Interviewer: The target is a DUF5678 domain-containing protein from an unclassified Leptolyngbya: MSVSQERLNYPSAEVLAYMEQQAEEFEKMRSQLVKTHLGQYVWFESGQVLDADKDFEALAIRVCQEDENRPLFIKKVLLQDPHLIVRTPFR

The starting nanobody, numbered sequentially, is: QVQLVETGGGLVQAGGSLRLSCAASGNGFRILTMGWYRQAPGKQRELVAAISIGGNPHYADSVQGRFTISRDNAKNAVYLQMNSLTPEDTAVYFCNALAKPRGIDDLFFNYWGQGTQVTVSS

Designer: All structures and binding outcomes here are predictions from a modelled interface, not measurements.

Interviewer: The first candidate is Arg30→Ile, in the binder's CDR1, where the arginine has no lasting contact with the target. What happens?

Designer: Predicted affinity increases, and the edit stays. Ile30 makes no lasting contact either, but the backbone of nearby Asn27 gains a hydrogen bond to target Asn9. Any benefit is probably indirect.

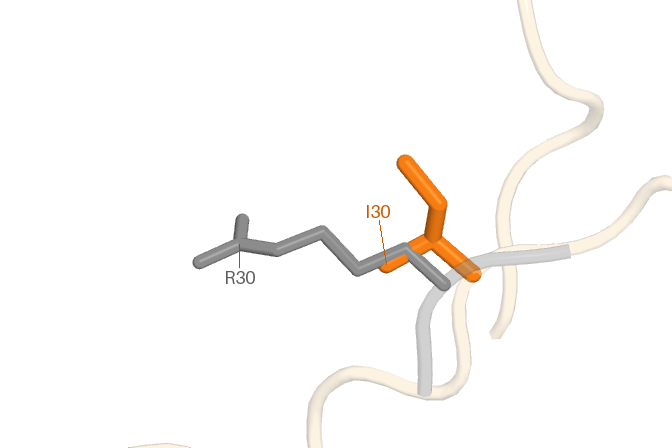
Arg30→Ile, with the old side chain gray and the new orange; target residues, blue in these close-ups, are too distant to appear. Throughout, dashed lines are the polar contacts of just the one model drawn; the text counts only contacts that most of the models share.

Interviewer: What about Ile104→Thr + Phe108→Leu in CDR3? Ile104 touches target Pro11, while Phe108 lies against target Phe56 and Ile74 and pairs backbones with Leu72.

Designer: Predicted affinity decreases sharply. Thr104 loses Pro11, while Leu108 keeps the same partners. Both edits reduce hydrophobic bulk, which may matter, but their effects can't be separated.

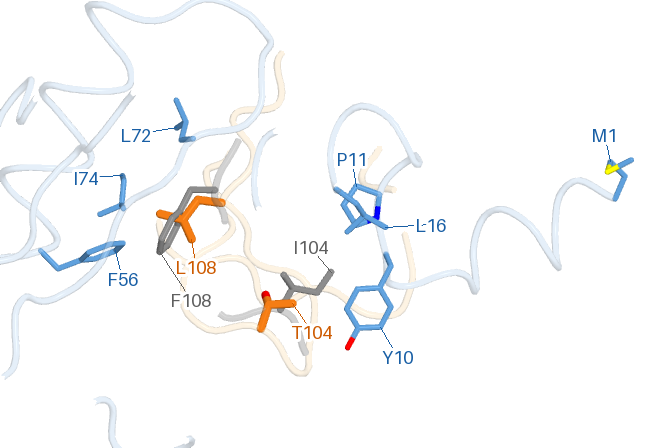
Ile104→Thr + Phe108→Leu, with target residues including Pro11, Phe56 and Ile74.

Interviewer: And Leu32→Gly, removing a CDR1 side chain that rests on target Phe56?

Designer: Predicted affinity holds level, so leucine stays. Glycine loses the contact, which apparently contributes little.

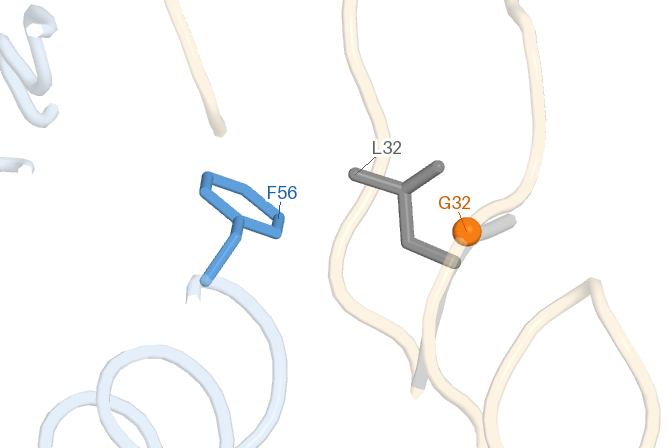
Leu32→Gly beside target Phe56.

Interviewer: Take Thr33→Ile + Asp106→Val. In CDR1, Thr33 grazes target Glu57, Ala60 and Ile61. In CDR3, Asp106 contacts target Phe73, forms a salt bridge with Lys75 and pairs backbones with Ile74.

Designer: Predicted affinity increases, and both edits carry forward. Ile33 settles against Ala60 and Ile61. Val106 gives up the salt bridge but keeps the other contacts and adds target Met19, while binder Phe109 leaves target Arg70. Both sites are largely nonpolar, so hydrophobic packing plausibly outweighs the lost charge pair, though neither edit earns the credit alone.

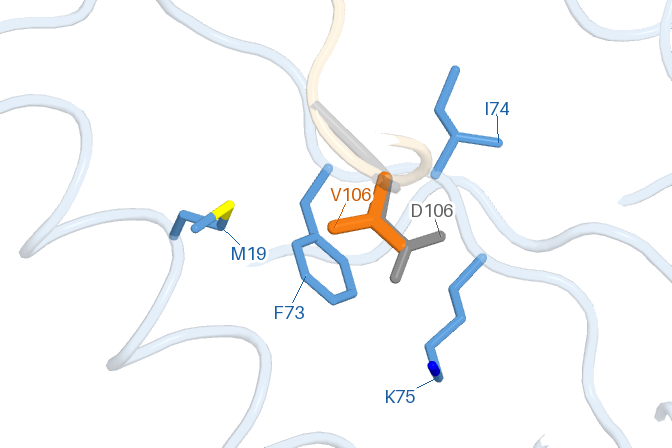
Asp106→Val with target Met19, Phe73, Ile74 and Lys75.

Interviewer: How does Asp105→Glu fare? This CDR3 aspartate only brushes target Ile74.

Designer: Predicted affinity is essentially unchanged, so Asp105 remains. Glutamate also just brushes Ile74, its extra length finding no new partner.

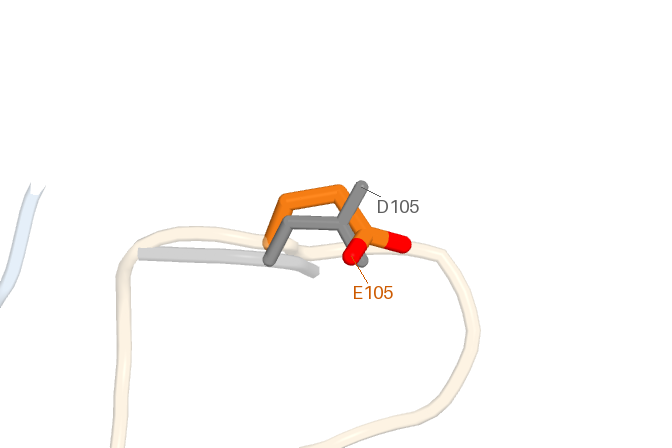
Asp105→Glu, with no target residue near enough to draw.

Interviewer: Then Asn110→Ala in CDR3? The asparagine leans on target Cys64 and hydrogen-bonds to the backbone of Cys64 and Glu66.

Designer: There is no real change in predicted affinity, and the edit isn't adopted. Alanine still touches Cys64 without those bonds. They may be worth little more than the bonds to water they replace.

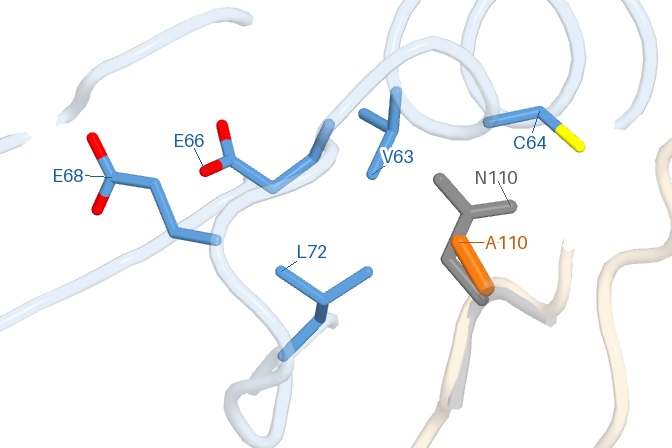
Asn110→Ala near target Cys64 and Glu66.

Interviewer: Consider Asn56→Arg + Leu98→Arg + Phe109→Trp. In CDR2, Asn56 hydrogen-bonds to target Glu57. In CDR3, Leu98 contacts target Ala60 and Cys64, and Phe109 contacts Val15 and Pro71.

Designer: Predicted affinity decreases steeply, and no reliable binding arrangement emerges, so new contacts can't be read. Burying a charge at 98 could be costly, but any of these edits might be responsible.

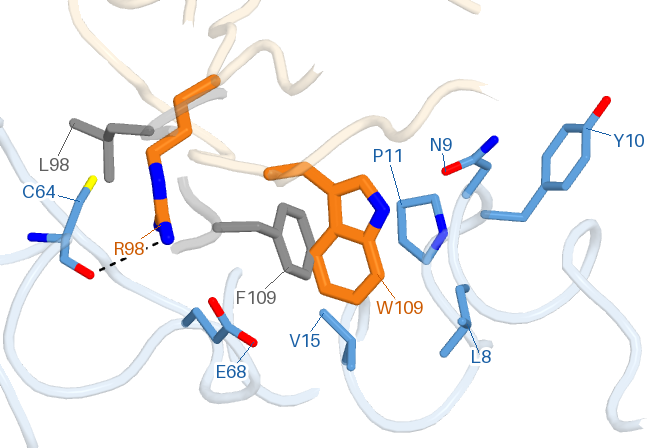
Leu98→Arg + Phe109→Trp, with target residues including Pro11, Val15 and Cys64.

Interviewer: What of His58→Arg + Val106→Tyr + Phe108→Leu? His58, in CDR2, sits against target Ile61. Val106 touches target Met19, Phe73 and Lys75, and Phe108 touches Phe56 and Ile74.

Designer: The result is a large decrease in predicted affinity. Arg58 trades Ile61 for Ala58 and salt bridges to target Asp55 and Glu57. Tyr106 trades Lys75 for Ala23, and binder Ile33 moves from Ala60 to Glu57. Leu108 keeps its partners, but it now appears in another large decrease, hinting that the aromatic ring matters.

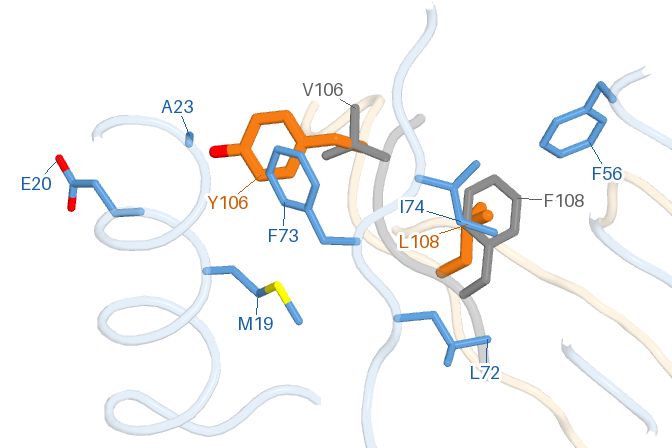
Val106→Tyr + Phe108→Leu, with target residues including Met19, Ala23, Phe56 and Ile74.

Interviewer: And Leu107→Tyr, where the CDR3 leucine lies against target Val15 and Met19?

Designer: Predicted affinity decreases. Tyrosine hydrogen-bonds to Met19's backbone and reaches Phe73, but leaves Val15. Despite some new contacts elsewhere, binder Val106 loses Met19, and Ile33 and Leu98 lose Ala60. The larger ring seems to unsettle the surrounding fit.

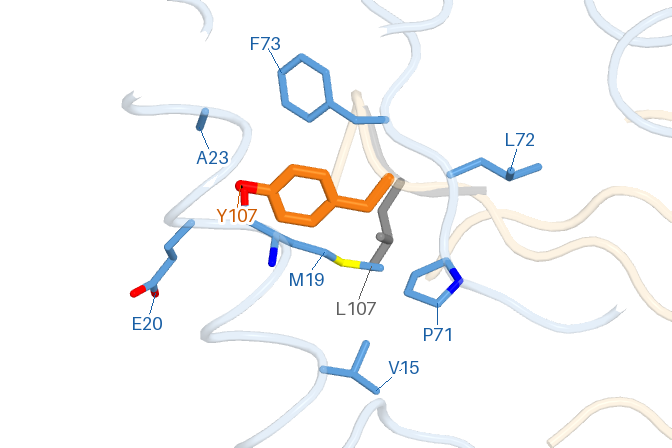
Leu107→Tyr with target residues including Val15, Met19 and Phe73.

Interviewer: Next is Gly54→Glu + Leu98→Phe + Asn110→Ala. Gly54, in CDR2, has no stable contact. Leu98 touches target Ala60 and Cys64, and Asn110 bonds to the target backbone at Cys64 and Glu66.

Designer: Predicted affinity increases, making this the best design so far. Phe98 keeps both contacts and adds target Phe56. Ala110 only skims Cys64 and Leu72, Glu54 sits near the like-charged target Glu57, and binder Ile33 shifts from Ala60 to Glu57. Since Asn110→Ala alone was neutral and like charges repel, better filling by Phe98 is the likeliest explanation, though it isn't isolated.

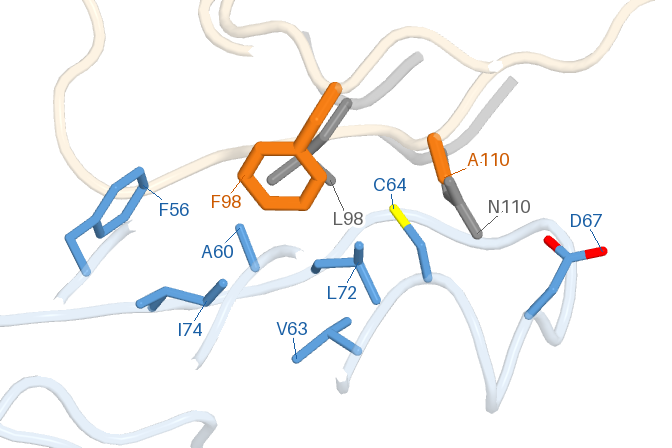
Leu98→Phe + Asn110→Ala, with target residues including Phe56, Ala60 and Cys64.

Interviewer: What does Val106→Tyr do alone? Valine still touches target Met19, Phe73 and Lys75.

Designer: It leaves predicted affinity about level, so valine stays. Tyrosine again swaps Lys75 for Ala23 and preserves the backbone bond to Ile74. The site apparently has room, which points to His58→Arg or Phe108→Leu for the earlier decrease, although the surrounding design has since changed.

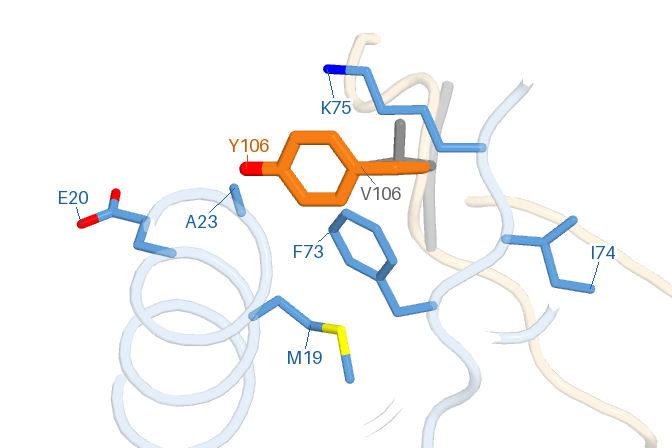
Val106→Tyr with target residues including Met19, Ala23, Phe73 and Lys75.

Interviewer: How about Pro57→Thr + Lys100→Arg + Ala110→Asn? Pro57 in CDR2 and Lys100 in CDR3 have no lasting contacts, and Ala110 skims target Cys64 and Leu72.

Designer: Predicted affinity barely moves, and none is kept. Thr57 and Arg100 find no partner. Asn110 bonds to the target backbone at Cys64 and Asp67, again suggesting that hydrogen bonds here are optional.

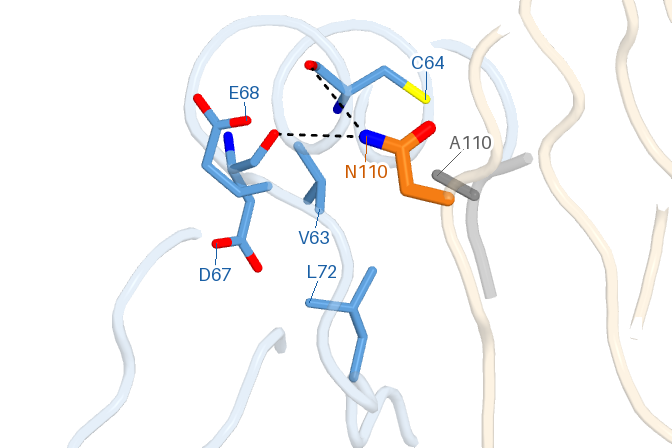
Ala110→Asn near target Cys64 and Asp67.

Interviewer: And Gly55→Leu + Pro57→Thr, at CDR2 positions that don't engage the target?

Designer: Predicted affinity stays much the same, so both are dropped. Neither new side chain engages it either. The bond from binder Asn27 to target Asn9 reappears, so that bond alone may not explain the gain from Arg30→Ile.

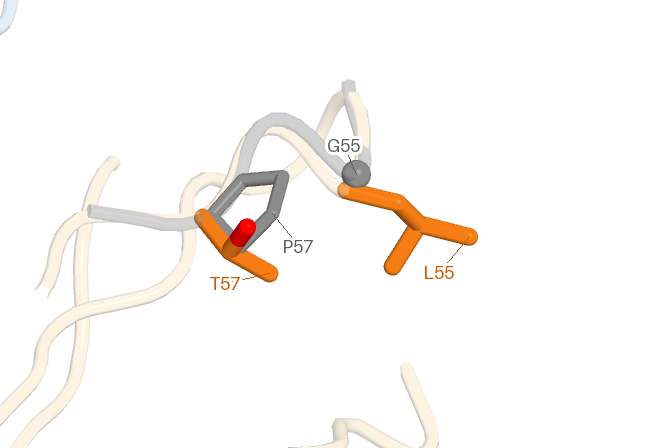
Gly55→Leu + Pro57→Thr, with no target residue within drawing range.

Interviewer: Take Asn96→Tyr + Phe98→Trp in CDR3. Asn96 grazes target Cys64, while Phe98 covers Phe56, Ala60 and Cys64.

Designer: Predicted affinity decreases greatly. Tyr96 presses on Cys64 and Trp98 extends to target Leu72 and Ile74, but binder Ile33 loses Glu57 and framework Leu47 loses Ile61. Together, the bulky rings may prop the binder away from that target helix.

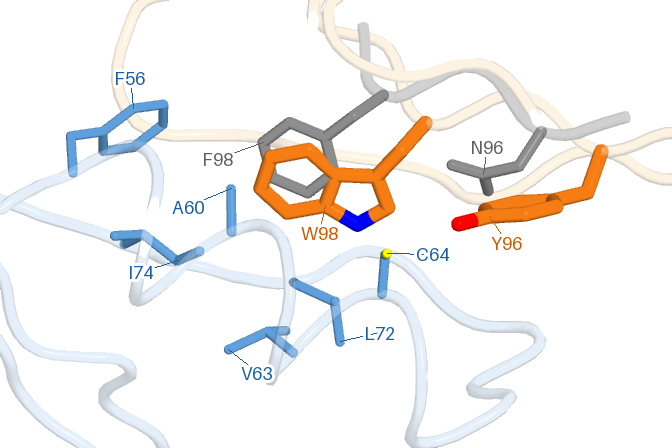
Asn96→Tyr + Phe98→Trp, with target residues including Phe56, Cys64, Leu72 and Ile74.

Interviewer: What about Ser52→Lys + His58→Lys in CDR2? Both original residues hydrogen-bond to target Glu57, and His58 also touches Ile61.

Designer: Predicted affinity is about the same, and neither is retained. Lys52 rests against Glu57 and Lys58 makes only glancing contact, with no salt bridge from either. Hydrogen bonds from binder Asn56 and Tyr37 disappear too, but Glu54 is no longer close to Glu57, perhaps offsetting the losses.

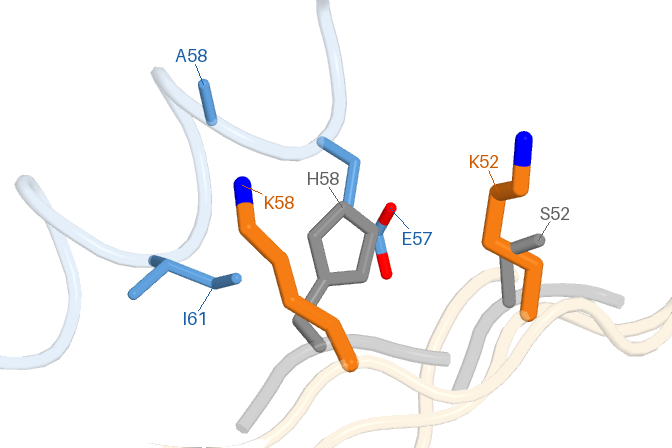
Ser52→Lys + His58→Lys with target Glu57, Ala58 and Ile61.

Interviewer: Then Ser52→Gly + Asn56→Ser + Phe108→Pro? Ser52 and Asn56 hydrogen-bond to target Glu57. Phe108 contacts target Phe56 and Ile74 and pairs backbones with Leu72.

Designer: A large decrease in predicted affinity follows, and the binder shifts position. Gly52 and Ser56 hardly reach Glu57, and Pro108 retains only Phe56. Proline has no backbone NH to donate, which probably breaks the pairing with Leu72. Losing the Glu57 bonds was tolerated with the lysines, so position 108 is the main suspect.

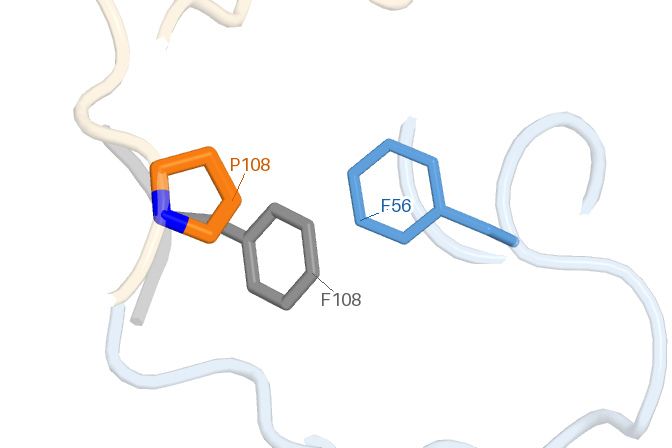
Phe108→Pro beside target Phe56, with the old binder laid onto the new pose.

Interviewer: And Gly28→Asn + Leu107→Val? Gly28, in CDR1, brushes target Asn9, while Leu107 touches target Pro11, Val15 and Met19.

Designer: Predicted affinity shows no clear change, so neither is adopted. Asn28 bonds to the backbone of target Glu6. Val107 keeps Met19 and exchanges its other partners for Tyr18, while binder Ile104 also reaches Met19. A smaller aliphatic side chain seems acceptable here.

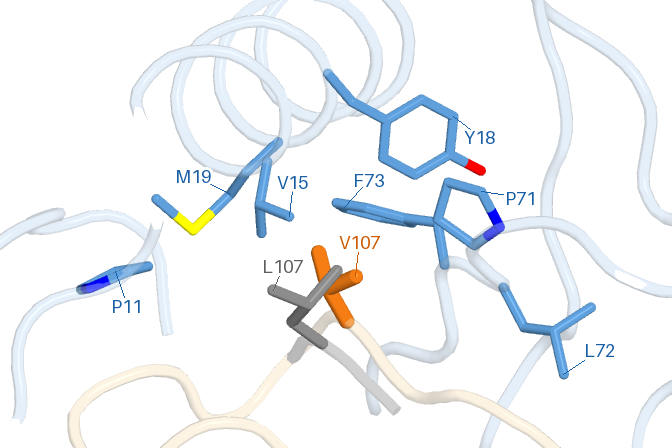
Leu107→Val with target residues including Pro11, Val15, Tyr18 and Met19.

Interviewer: Which design is best overall?

Designer: The one carrying Arg30→Ile + Thr33→Ile + Gly54→Glu + Leu98→Phe + Asn110→Ala + Asp106→Val. Its modelled interface is confident, and its predicted affinity is far above the starting design's: QVQLVETGGGLVQAGGSLRLSCAASGNGFIILIMGWYRQAPGKQRELVAAISIEGNPHYADSVQGRFTISRDNAKNAVYLQMNSLTPEDTAVYFCNAFAKPRGIDVLFFAYWGQGTQVTVSS

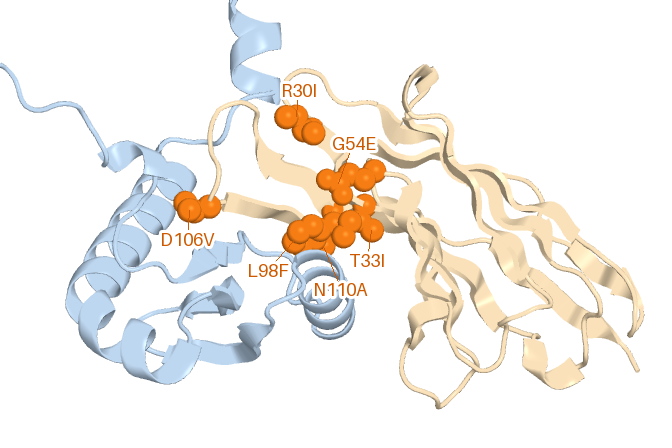
The whole complex, with the target pale blue, the binder pale orange and changed side chains as orange spheres.

Interviewer: So what does this target want from a binder?

Designer: The predictions favor a hydrophobic CDR3 that pairs its backbone, at 106 and 108, with the target strand at Ile74 and Leu72. They favor phenylalanine at 108 against target Phe56 and Ile74, and at 98 against Phe56, Ala60 and Cys64, though both inferences rest on combined edits. Valine or tyrosine suits 106 beside target Met19 and Phe73, and a modest aliphatic residue suits 107. The best design also sets Ile104 against target Pro11, Phe109 against Val15 and Pro71, and Ile33 and framework Tyr37 and Leu47 along the helix from Glu57 to Gln65.

Hydrogen bonds to target Glu57 or from binder position 110 look negotiable, as does the salt bridge to Lys75. The predictions argue against tyrosine at 107 and, with less certainty about the individual edits, against leucine or proline at 108, arginine at 98, and crowding 96 and 98 with large rings.